# A nanobody against a putative viral primase

The starting design is a 124-residue nanobody (VHH) directed at a putative primase from a viral metagenome. The target sequence may represent just one domain of that protein.

Target sequence: MTIMSDYKSIEVQERLAGRYDLRLISRNKNEVLYKCKCPFHKADNGALTLAVMFISDFVHCYQCNYTSDLDTFFERVTAILYSKQTKGAKP

Starting nanobody: QVQLQESGGGLVQAGGSLRLSCAASGRTSNISVMGWFRQAPGKEREFVAAIDAGGDNTYDADSVKGRFAISRDNAKNTVYLQMNSLKPEDTAVYYCAALTVERGDDDDIPELYWGQGTQVTVSS

Here is the predicted structure of the unmutated complex.
């Protein structure tokens, strides 16, 4: 399955931000920077530690050092969320 | 509050090697990750490689995996990009970037800084 995203589209950015609860930090011609709760570790008090850079195609958690491109990030975060939904329905 | 200075670019034959350097100055203690991006003529800027502040974790784009290596000298606040087995398609302006994080009372604030870029040209 090919993951197709136009990460430079503001509409796509806003849709992903709503879906994955990303908060906008800054937007200019050089970068669109969001942050969110990192799904790969448990931060104190649910702090938002993962930076998402839509123009640079770059994701980095400044607490656990997770680093990837956007396709990899969104693929992995989706898999984690589906796994939690199925496990939360049972034990 | 961070300034980045790239160096080491130039003209090189296909199959050759270059080492790029990026020296950081200013408030460097807040840098969480540094990396390299590149932009070829007519193309969008793309990620090349990144290294965290401790130097323990590196990440490479698939297009350069096995050919480029990023490293860091924390004593000099400098990151390096060793580029081996260069191809004409590696021709681009290479930019250094640093992500800083300023700790606040109830929120940490990330900010991204860029260097001026250094030209790498690979001739066939």
């Amino acid at each position: 399955m090919t993951i197709m995203s136009d990460y430079k589209s503001i509409e796509v950015q806003e849709r992903l931000a709503g879906r994955y609860d990303l908060r906008l930090i800054s937007r200019n011609k050089n970068e669109v920077l969001y942050k969110c709760k990192c799904p790969f570790h448990k931060a104190d008090n649910g702090a938002l530690t993962l930076a998402v850079m839509f123009i640079s195609d770059f994701v980095h958690c400044y607490q656990c050092n997770y680093t990837s491109d956007l396709d990899t990030f969104f693929e992995r975060v989706t898999a984690i969320l589906y796994s939690k939904q199925t496990k939360g329905a049972k034990p | 509050q961070v300034q980045l200075q790239e160096s080491g670019g130039g003209l090189v034959q296909a199959g050759g090697s270059l080492r790029l350097s990026c020296a950081a100055s200013g408030r460097t203690s807040n840098i969480s990750v540094m990396g390299w991006f590149r932009q070829a003529p007519g193309k969008e800027r793309e990620f090349v490689a990144a290294i965290d502040a401790g130097g323990d974790n590196t990440y490479d784009a698939d297009s350069v995996k096995g050919r480029f290596a990023i490293s860091r000298d924390n004593a000099k606040n400098t990151v390096y990009l060793q580029m081996n087995s260069l191809k004409p398609e590696d021709t681009a302006v290479y930019y250094c970037a640093a992500l800083t994080v300023e700790r606040g009372d109830d929120d940490d604030i990330p900010e991204l800084y860029w260097g001026q870029g250094t030209q790498v040209t690979v001739s066939s």

Numbering is sequential along each chain, not an antibody scheme. All structures here are modeled, and every effect on binding is a prediction drawn from them rather than a measurement.

The nanobody sits mainly against target strands. Its Val33, Phe37, Phe47 and Ala50 gather around target Phe58. In CDR1, Ser32 hydrogen-bonds to target His60, and in CDR2, Asp52 and Tyr59 hydrogen-bond to target Asn65. CDR3 covers target Leu33, Met53, His60 and Tyr62. Salt bridges join binder Glu44 to target Lys8, and binder Asp107 to target Arg23 and Lys35.

Each trial makes its replacements in the running best, initially this design.

## Trial 1: p.Asp52Tyr and p.Tyr59Asn

Given p.Asp52Tyr and p.Tyr59Asn, predicted binding to the target drops. In CDR2, Asp52 hydrogen-bonds to target Asn65, while Tyr59 bonds to that residue's backbone and rests on target Thr67. The variant cannot be placed reliably. Disturbing both partners of Asn65 may be the cause, but their effects cannot be separated. The starting design stays.

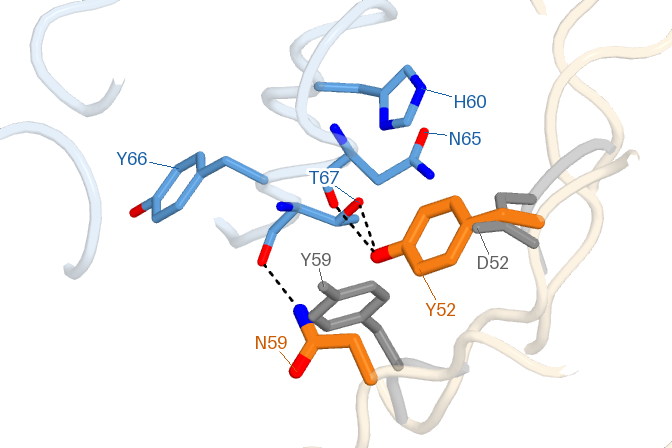
Close-up of p.Asp52Tyr and p.Tyr59Asn near target His60, Asn65, Tyr66 and Thr67, with old side chains gray, new ones orange and target residues blue. These views use one predicted model apiece and draw its polar contacts as dashes; the text follows the consensus of the predictions, so the two can differ.

## Trial 2: p.Val33Asp and p.Val101Asn

Against the running best, the variant with p.Val33Asp and p.Val101Asn loses heavily on predicted affinity. Val33 in CDR1 lies against target Phe58 and His60, and Val101 in CDR3 against target Tyr62. No dependable binding arrangement emerges for the variant. Polar groups are costly to strip of water and probably suit these ring faces poorly. Both valines stay.

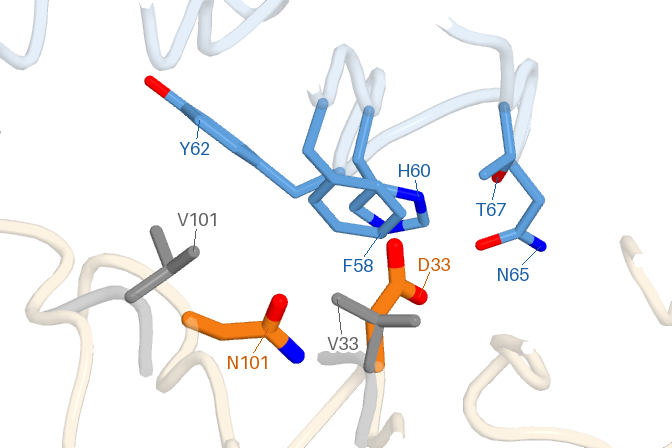
The p.Val33Asp and p.Val101Asn variant laid onto the earlier design's pose, near target Phe58, His60 and Tyr62.

## Trial 3: p.Tyr59Phe

Within the binder, p.Tyr59Phe increases predicted affinity for the target. Removing the hydroxyl gives up the hydrogen bond to the backbone of target Asn65, but the ring keeps target Thr67 and now reaches Ser68. A nonpolar ring may settle better here, making the bond dispensable. This variant becomes the running best.

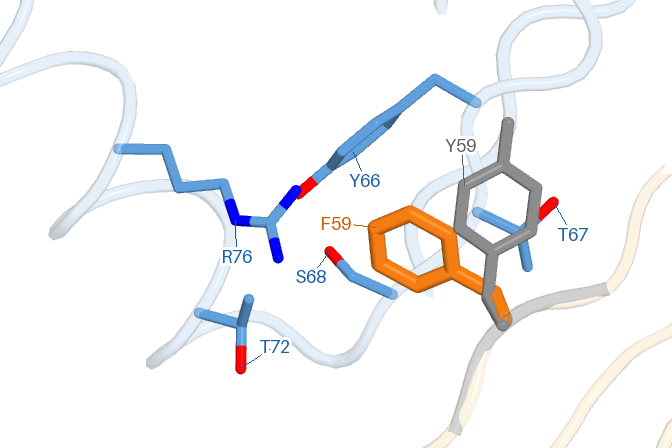
Close-up of p.Tyr59Phe near target Thr67, Ser68 and Thr72, with the old binder laid onto the new pose.

## Trial 4: p.Ala50Tyr and p.Leu99Tyr

With p.Ala50Tyr and p.Leu99Tyr, binding is expected to drop sharply. In the running best, Ala50 in CDR2 only grazes target Thr67, and Leu99 in CDR3 sits on target Met53 and His60. The variant's placement is uncertain. Crowding at position 50 or a buried hydroxyl at either site could be responsible. Neither replacement is kept.

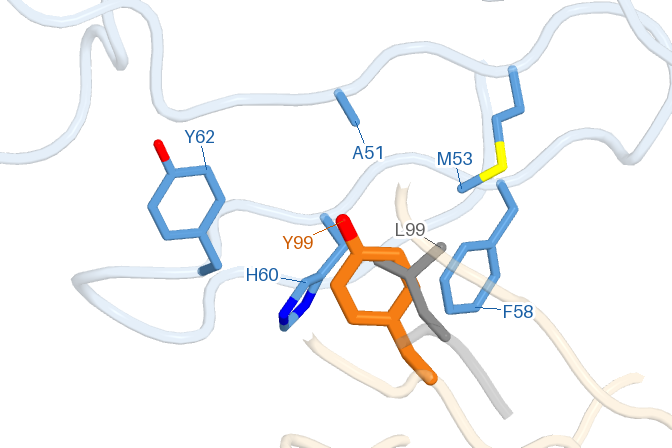
Close-up of p.Leu99Tyr near target Ala51, Met53, Phe58, His60 and Tyr62.

## Trial 5: p.Phe59Tyr and p.Asp108Ala

The variant with p.Phe59Tyr and p.Asp108Ala roughly ties the running best on predicted affinity. Tyr59 lies against target Tyr66 and Thr67, where Phe59 meets Thr67 and Ser68. In CDR3, Ala108 loses the aspartate's contact with target Tyr62 but keeps the backbone hydrogen bond to target Lys35, which needs no particular side chain. The tie could hide offsetting effects, and the running best is unchanged.

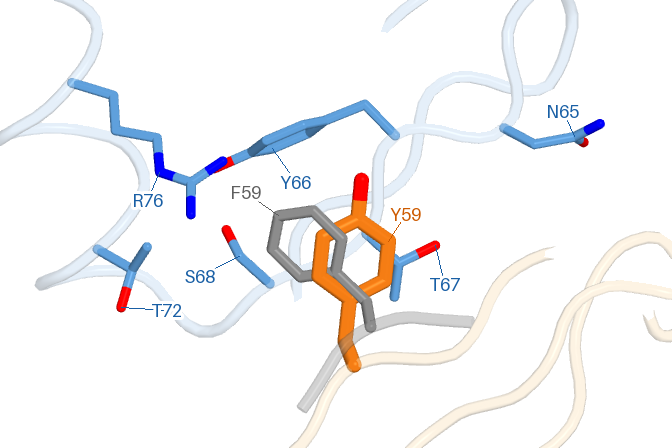
Close-up of p.Phe59Tyr near target Tyr66, Thr67 and Ser68.

## Trial 6: p.Leu99Val and p.Val101Met

Together, p.Leu99Val and p.Val101Met decrease the binder's modeled affinity. The shorter Val99 touches target Phe58 instead of Met53 and His60, while Met101 stays on target Tyr62. Binder Phe47 loses target Phe58, and binder Phe59 trades target Ser68 for Asn65. An underfilled center may let the interface shift, though the methionine could also contribute. The pair is set aside.

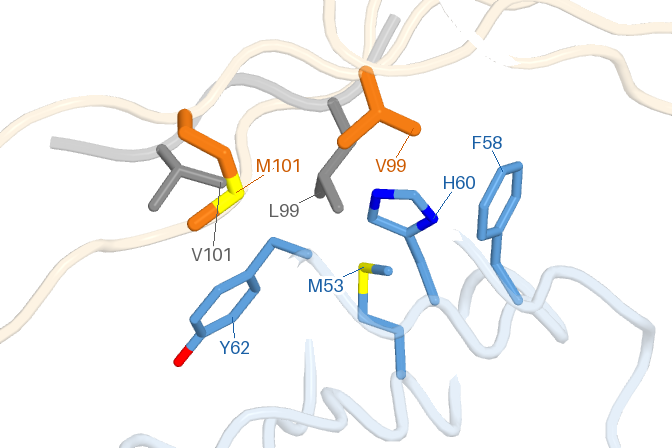
Close-up of p.Leu99Val and p.Val101Met with target Met53, Phe58, His60 and Tyr62.

## Trial 7: p.Val101Leu

Predicted binding, given p.Val101Leu, drops steeply. Val101 rests against target Tyr62, but with leucine the complex has no well-defined arrangement. Both side chains are hydrophobic, so the cause may be shape: valine branches next to the backbone and could help set the course of CDR3. Val101 stays.

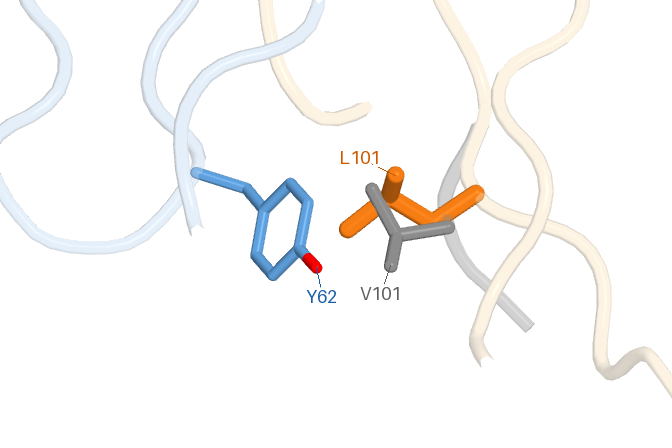
Close-up of p.Val101Leu beside target Tyr62.

## Trial 8: p.Val33Ala and p.Arg103Tyr

Against the running best, the variant with p.Val33Ala and p.Arg103Tyr wins on predicted affinity. Ala33 keeps target His60 but no longer reaches Phe58. In CDR3, Arg103 has no lasting target contact, whereas Tyr103 meets target Tyr62. Binder Phe59 also gains target Thr72, in a helix. The new aromatic contact and a less crowded position 33 are both plausible contributors, and both replacements are carried forward.

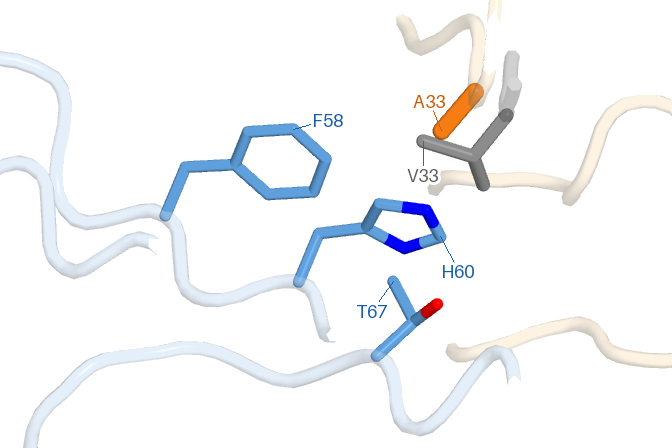
Close-up of p.Val33Ala near target Phe58, His60 and Thr67.

## Trial 9: p.Phe59Tyr

Made alone, p.Phe59Tyr decreases the binder's predicted affinity. Phe59 now lies across target Thr67, Ser68, Asp69 and Thr72. Tyrosine keeps the first three and hydrogen-bonds to Asp69 and Thr72. Those bonds may not repay the cost of taking the hydroxyl out of water. This agrees with trial 3, while the tie in trial 5 involves a second replacement. Phe59 stays.

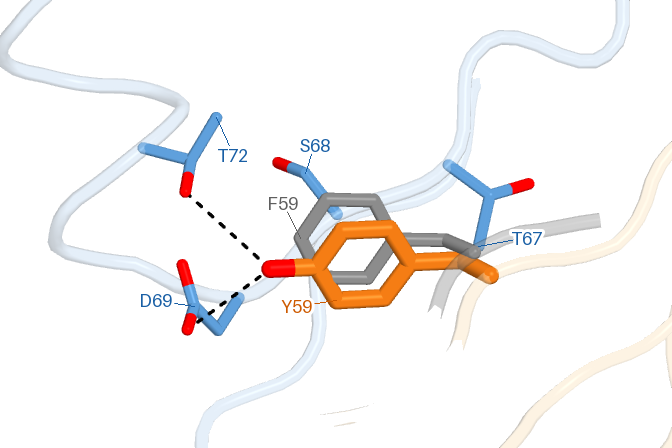
Close-up of p.Phe59Tyr with target Thr67, Ser68, Asp69 and Thr72.

## Trial 10: p.Phe59Trp and p.Leu99Trp

Given p.Phe59Trp and p.Leu99Trp, computed binding drops a long way. Phe59 covers target Thr67 through Asp69 and Thr72, and Leu99 touches target Met53, Phe58 and His60. The variant finds no convincing fit. Tryptophan's fused rings may be too bulky for one or both sites, and neither replacement is kept.

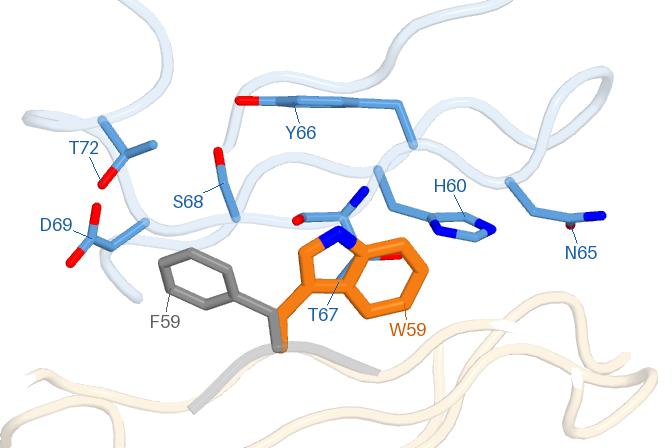
The p.Phe59Trp replacement near target Thr67, Ser68, Asp69 and Thr72, with the variant laid onto the earlier design's pose.

## Trial 11: p.Ala33Gln

The p.Ala33Gln variant loses to the running best on predicted affinity by a wide margin. Ala33 sits against target His60, and with glutamine the binder's position becomes unreliable. As a lone replacement, this suggests that the site has little tolerance for a longer, polar side chain, in line with the aspartate of trial 2. Ala33 stays.

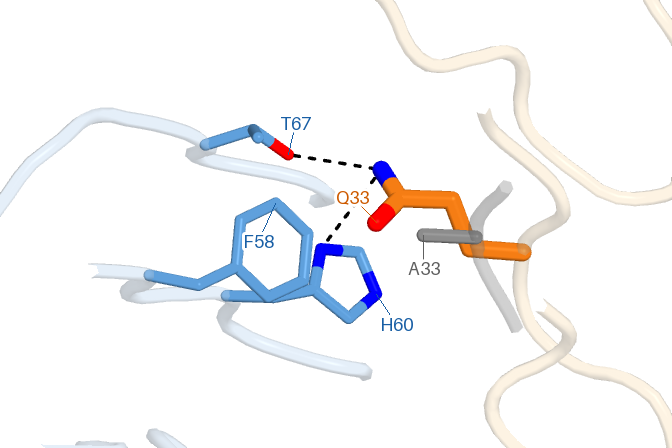
Close-up of p.Ala33Gln near target Phe58, His60 and Thr67.

## Trial 12: p.Glu102Asp and p.Pro110Val

Within the binder, p.Glu102Asp and p.Pro110Val increase expected affinity. Both are in CDR3, and neither acid at 102 holds a steady target contact. Pro110 touches target Leu33, Lys35, Ala51 and Tyr62, while Val110 keeps only Tyr62. Binder Asp108 swaps its backbone bond to target Lys35 for a hydrogen bond to Tyr62, and binder Leu112 loses target Phe58.

The contacts do not readily explain the gain, although removing proline may let the loop relax. Both replacements join the running best.

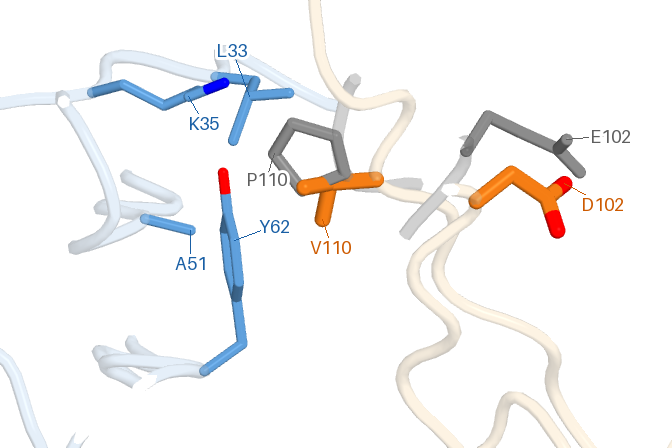
Close-up of p.Pro110Val and p.Glu102Asp with target Leu33, Lys35, Ala51 and Tyr62.

## Trial 13: p.Leu99Phe

Modeled binding, given p.Leu99Phe, rises. Phenylalanine keeps leucine's contacts with target Met53, Phe58 and His60 and extends to Ala51 and Tyr62. Binder Asp108 recovers its backbone bond to target Lys35, and binder Val110 gains target Leu33 and Lys35. The ring appears to fill this largely nonpolar patch without tyrosine's hydroxyl or tryptophan's bulk, though those residues are tested only in pairs. Phe99 is carried forward.

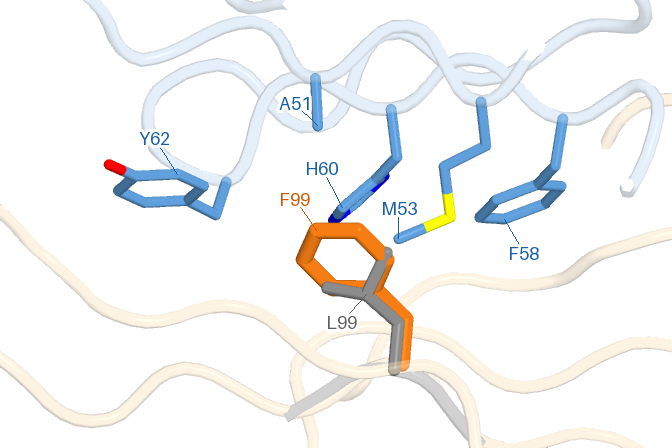
Close-up of p.Leu99Phe among target Ala51, Met53, Phe58, His60 and Tyr62.

## Trial 14: p.Ala33Asn and p.Val110Trp

Against the running best, the variant with p.Ala33Asn and p.Val110Trp loses substantially on predicted affinity. Binder Ala33 touches target His60, and Val110 fits against target Leu33, Lys35 and Tyr62. The variant has no trustworthy placement. Asparagine fits the pattern of polar residues faring poorly at binder position 33, but tryptophan may also crowd its site. Both are dropped.

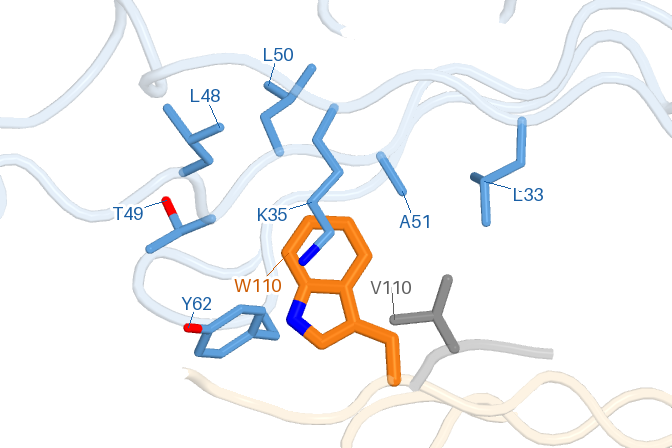
Close-up of p.Val110Trp near target Leu33, Lys35, Ala51 and Tyr62.

## Trial 15: p.Ser32Phe and p.Leu112Tyr

The combination of p.Ser32Phe and p.Leu112Tyr greatly decreases the binder's predicted affinity. Ser32 hydrogen-bonds to target His60, and Leu112 in CDR3 lies against target Met53 and Phe58. How the variant would sit is unclear. Phenylalanine cannot make the serine's side-chain bond, and either ring could be too large. The running best is unchanged.

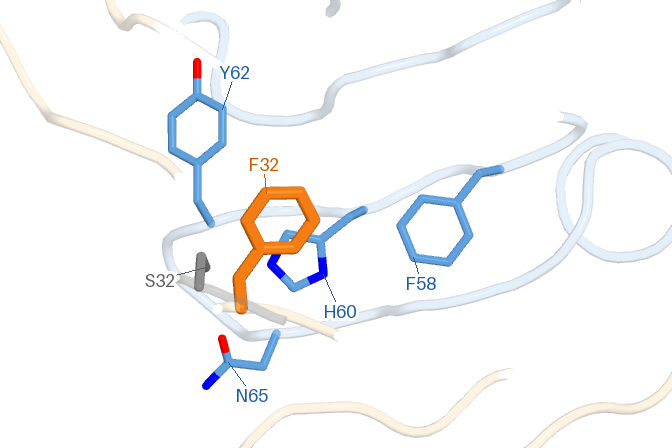
Close-up of p.Ser32Phe near target Phe58, His60, Tyr62 and Asn65.

## Trial 16: p.Phe59Arg and p.Asp108Tyr

With p.Phe59Arg and p.Asp108Tyr, predicted binding drops markedly. Arg59 gives up the ring's contacts and brings a positive charge close to target Arg76. Tyr108 keeps the backbone bond to target Lys35 and still touches Tyr62, but no longer hydrogen-bonds to it. Binder Tyr103 also loses target Tyr62, while binder Phe47 gains target Ser68. Repulsion and lost packing probably contribute, and neither replacement is kept.

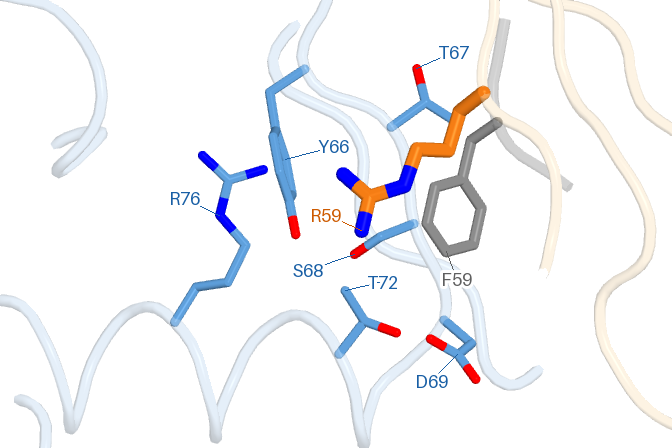
Close-up of p.Phe59Arg near target Thr67, Ser68, Asp69, Thr72 and Arg76.

## Trial 17: p.Val101Phe

Against the running best, the p.Val101Phe variant loses on computed affinity. Phe101 still touches target Tyr62, but binder Tyr103 no longer does, and binder Val110 loses target Lys35. The ring may displace its CDR3 neighbors. Since the smaller leucine gives a larger predicted loss in trial 7, on an earlier design, size alone is an unlikely explanation. Val101 stays.

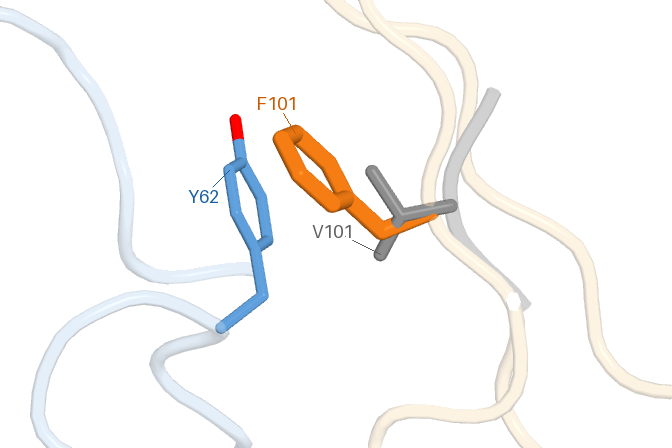
Close-up of p.Val101Phe beside target Tyr62.

## Trial 18: p.Ser32Gly and p.Tyr103Trp

Within the binder, p.Ser32Gly and p.Tyr103Trp strongly decrease predicted affinity. Gly32 loses the hydrogen bond to target His60, while Trp103 keeps the contact with target Tyr62. Binder Phe59 shifts toward target Tyr66 and away from Ser68, Asp69 and Thr72. This suggests that the binder sits differently, which either replacement could cause. Both are set aside.

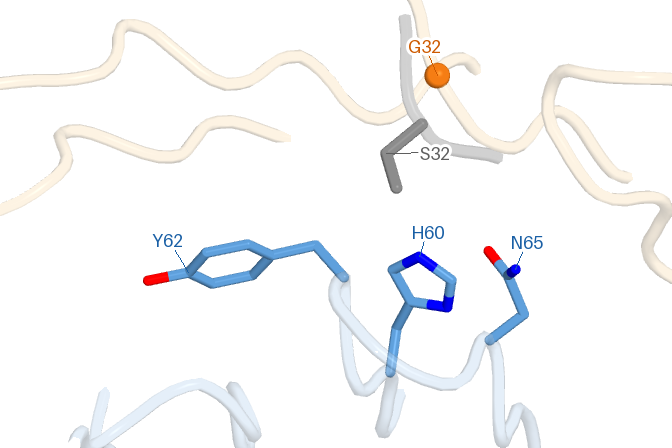
Close-up of p.Ser32Gly near target His60, Tyr62 and Asn65.

## Trial 19: p.Ser32Gly and p.Asn57Leu

Given p.Ser32Gly and p.Asn57Leu, expected binding drops. Gly32 again lacks the bond to target His60. In CDR2, Leu57 rests against target Asn65, which Asn57 only brushes, but binder Asp52 loses its hydrogen bond there. Binder Phe59 loses target Asp69 and Thr72, as in the other Gly32 variant, hinting that Ser32 helps align the interface. Neither replacement is kept.

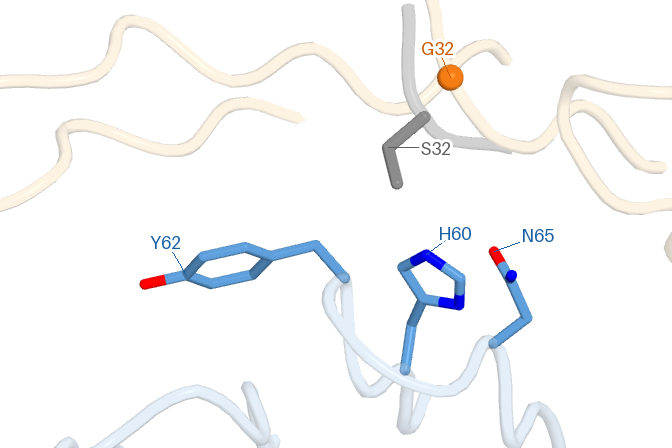
The p.Ser32Gly replacement, drawn with target His60, Tyr62 and Asn65.

## The resulting design

The overall best is the trial 13 design, carrying p.Val33Ala, p.Tyr59Phe, p.Leu99Phe, p.Glu102Asp, p.Arg103Tyr and p.Pro110Val. Its predicted binding is far better than that of the starting design, and its interface is modeled with confidence.

Final nanobody: QVQLQESGGGLVQAGGSLRLSCAASGRTSNISAMGWFRQAPGKEREFVAAIDAGGDNTFDADSVKGRFAISRDNAKNTVYLQMNSLKPEDTAVYYCAAFTVDYGDDDDIVELYWGQGTQVTVSS

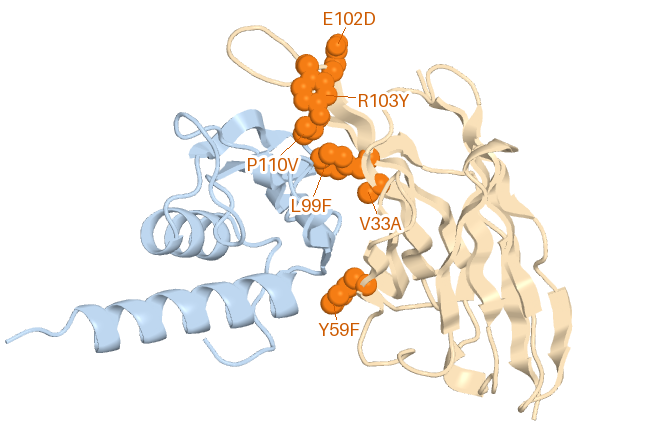
The whole final complex, with the target pale blue, the binder pale orange and side chains that differ from the start as orange spheres.

## What this target wants from a binder

The predictions favor phenylalanine at two binder positions, each supported by a lone replacement. Phe99 spans target Ala51, Met53, Phe58, His60 and Tyr62, and Phe59 covers target Thr67, Ser68, Asp69 and Thr72. Binder Phe37, Phe47, Ala50 and Leu112 complete the nonpolar surround of target Phe58.

Beside target His60, the models favor a small nonpolar residue at binder position 33. Around target Tyr62 they favor Val101, joined by Tyr103 and Val110, although those two arrive in pairs and cannot be credited individually. The favored design also retains polar links from binder Ser32 to target His60, Asp52 to Asn65, Glu44 to Lys8, and Asp108 to Tyr62 and Lys35.

The predictions argue against longer polar residues at binder position 33, leucine or phenylalanine at 101, and a hydroxyl on the ring at 59. Paired trials also caution against removing Ser32, placing positive charge near target Arg76, and adding tryptophan at 59, 99, 103 or 110. Overall, they favor closely fitting nonpolar side chains over extra bulk or extra hydrogen bonds.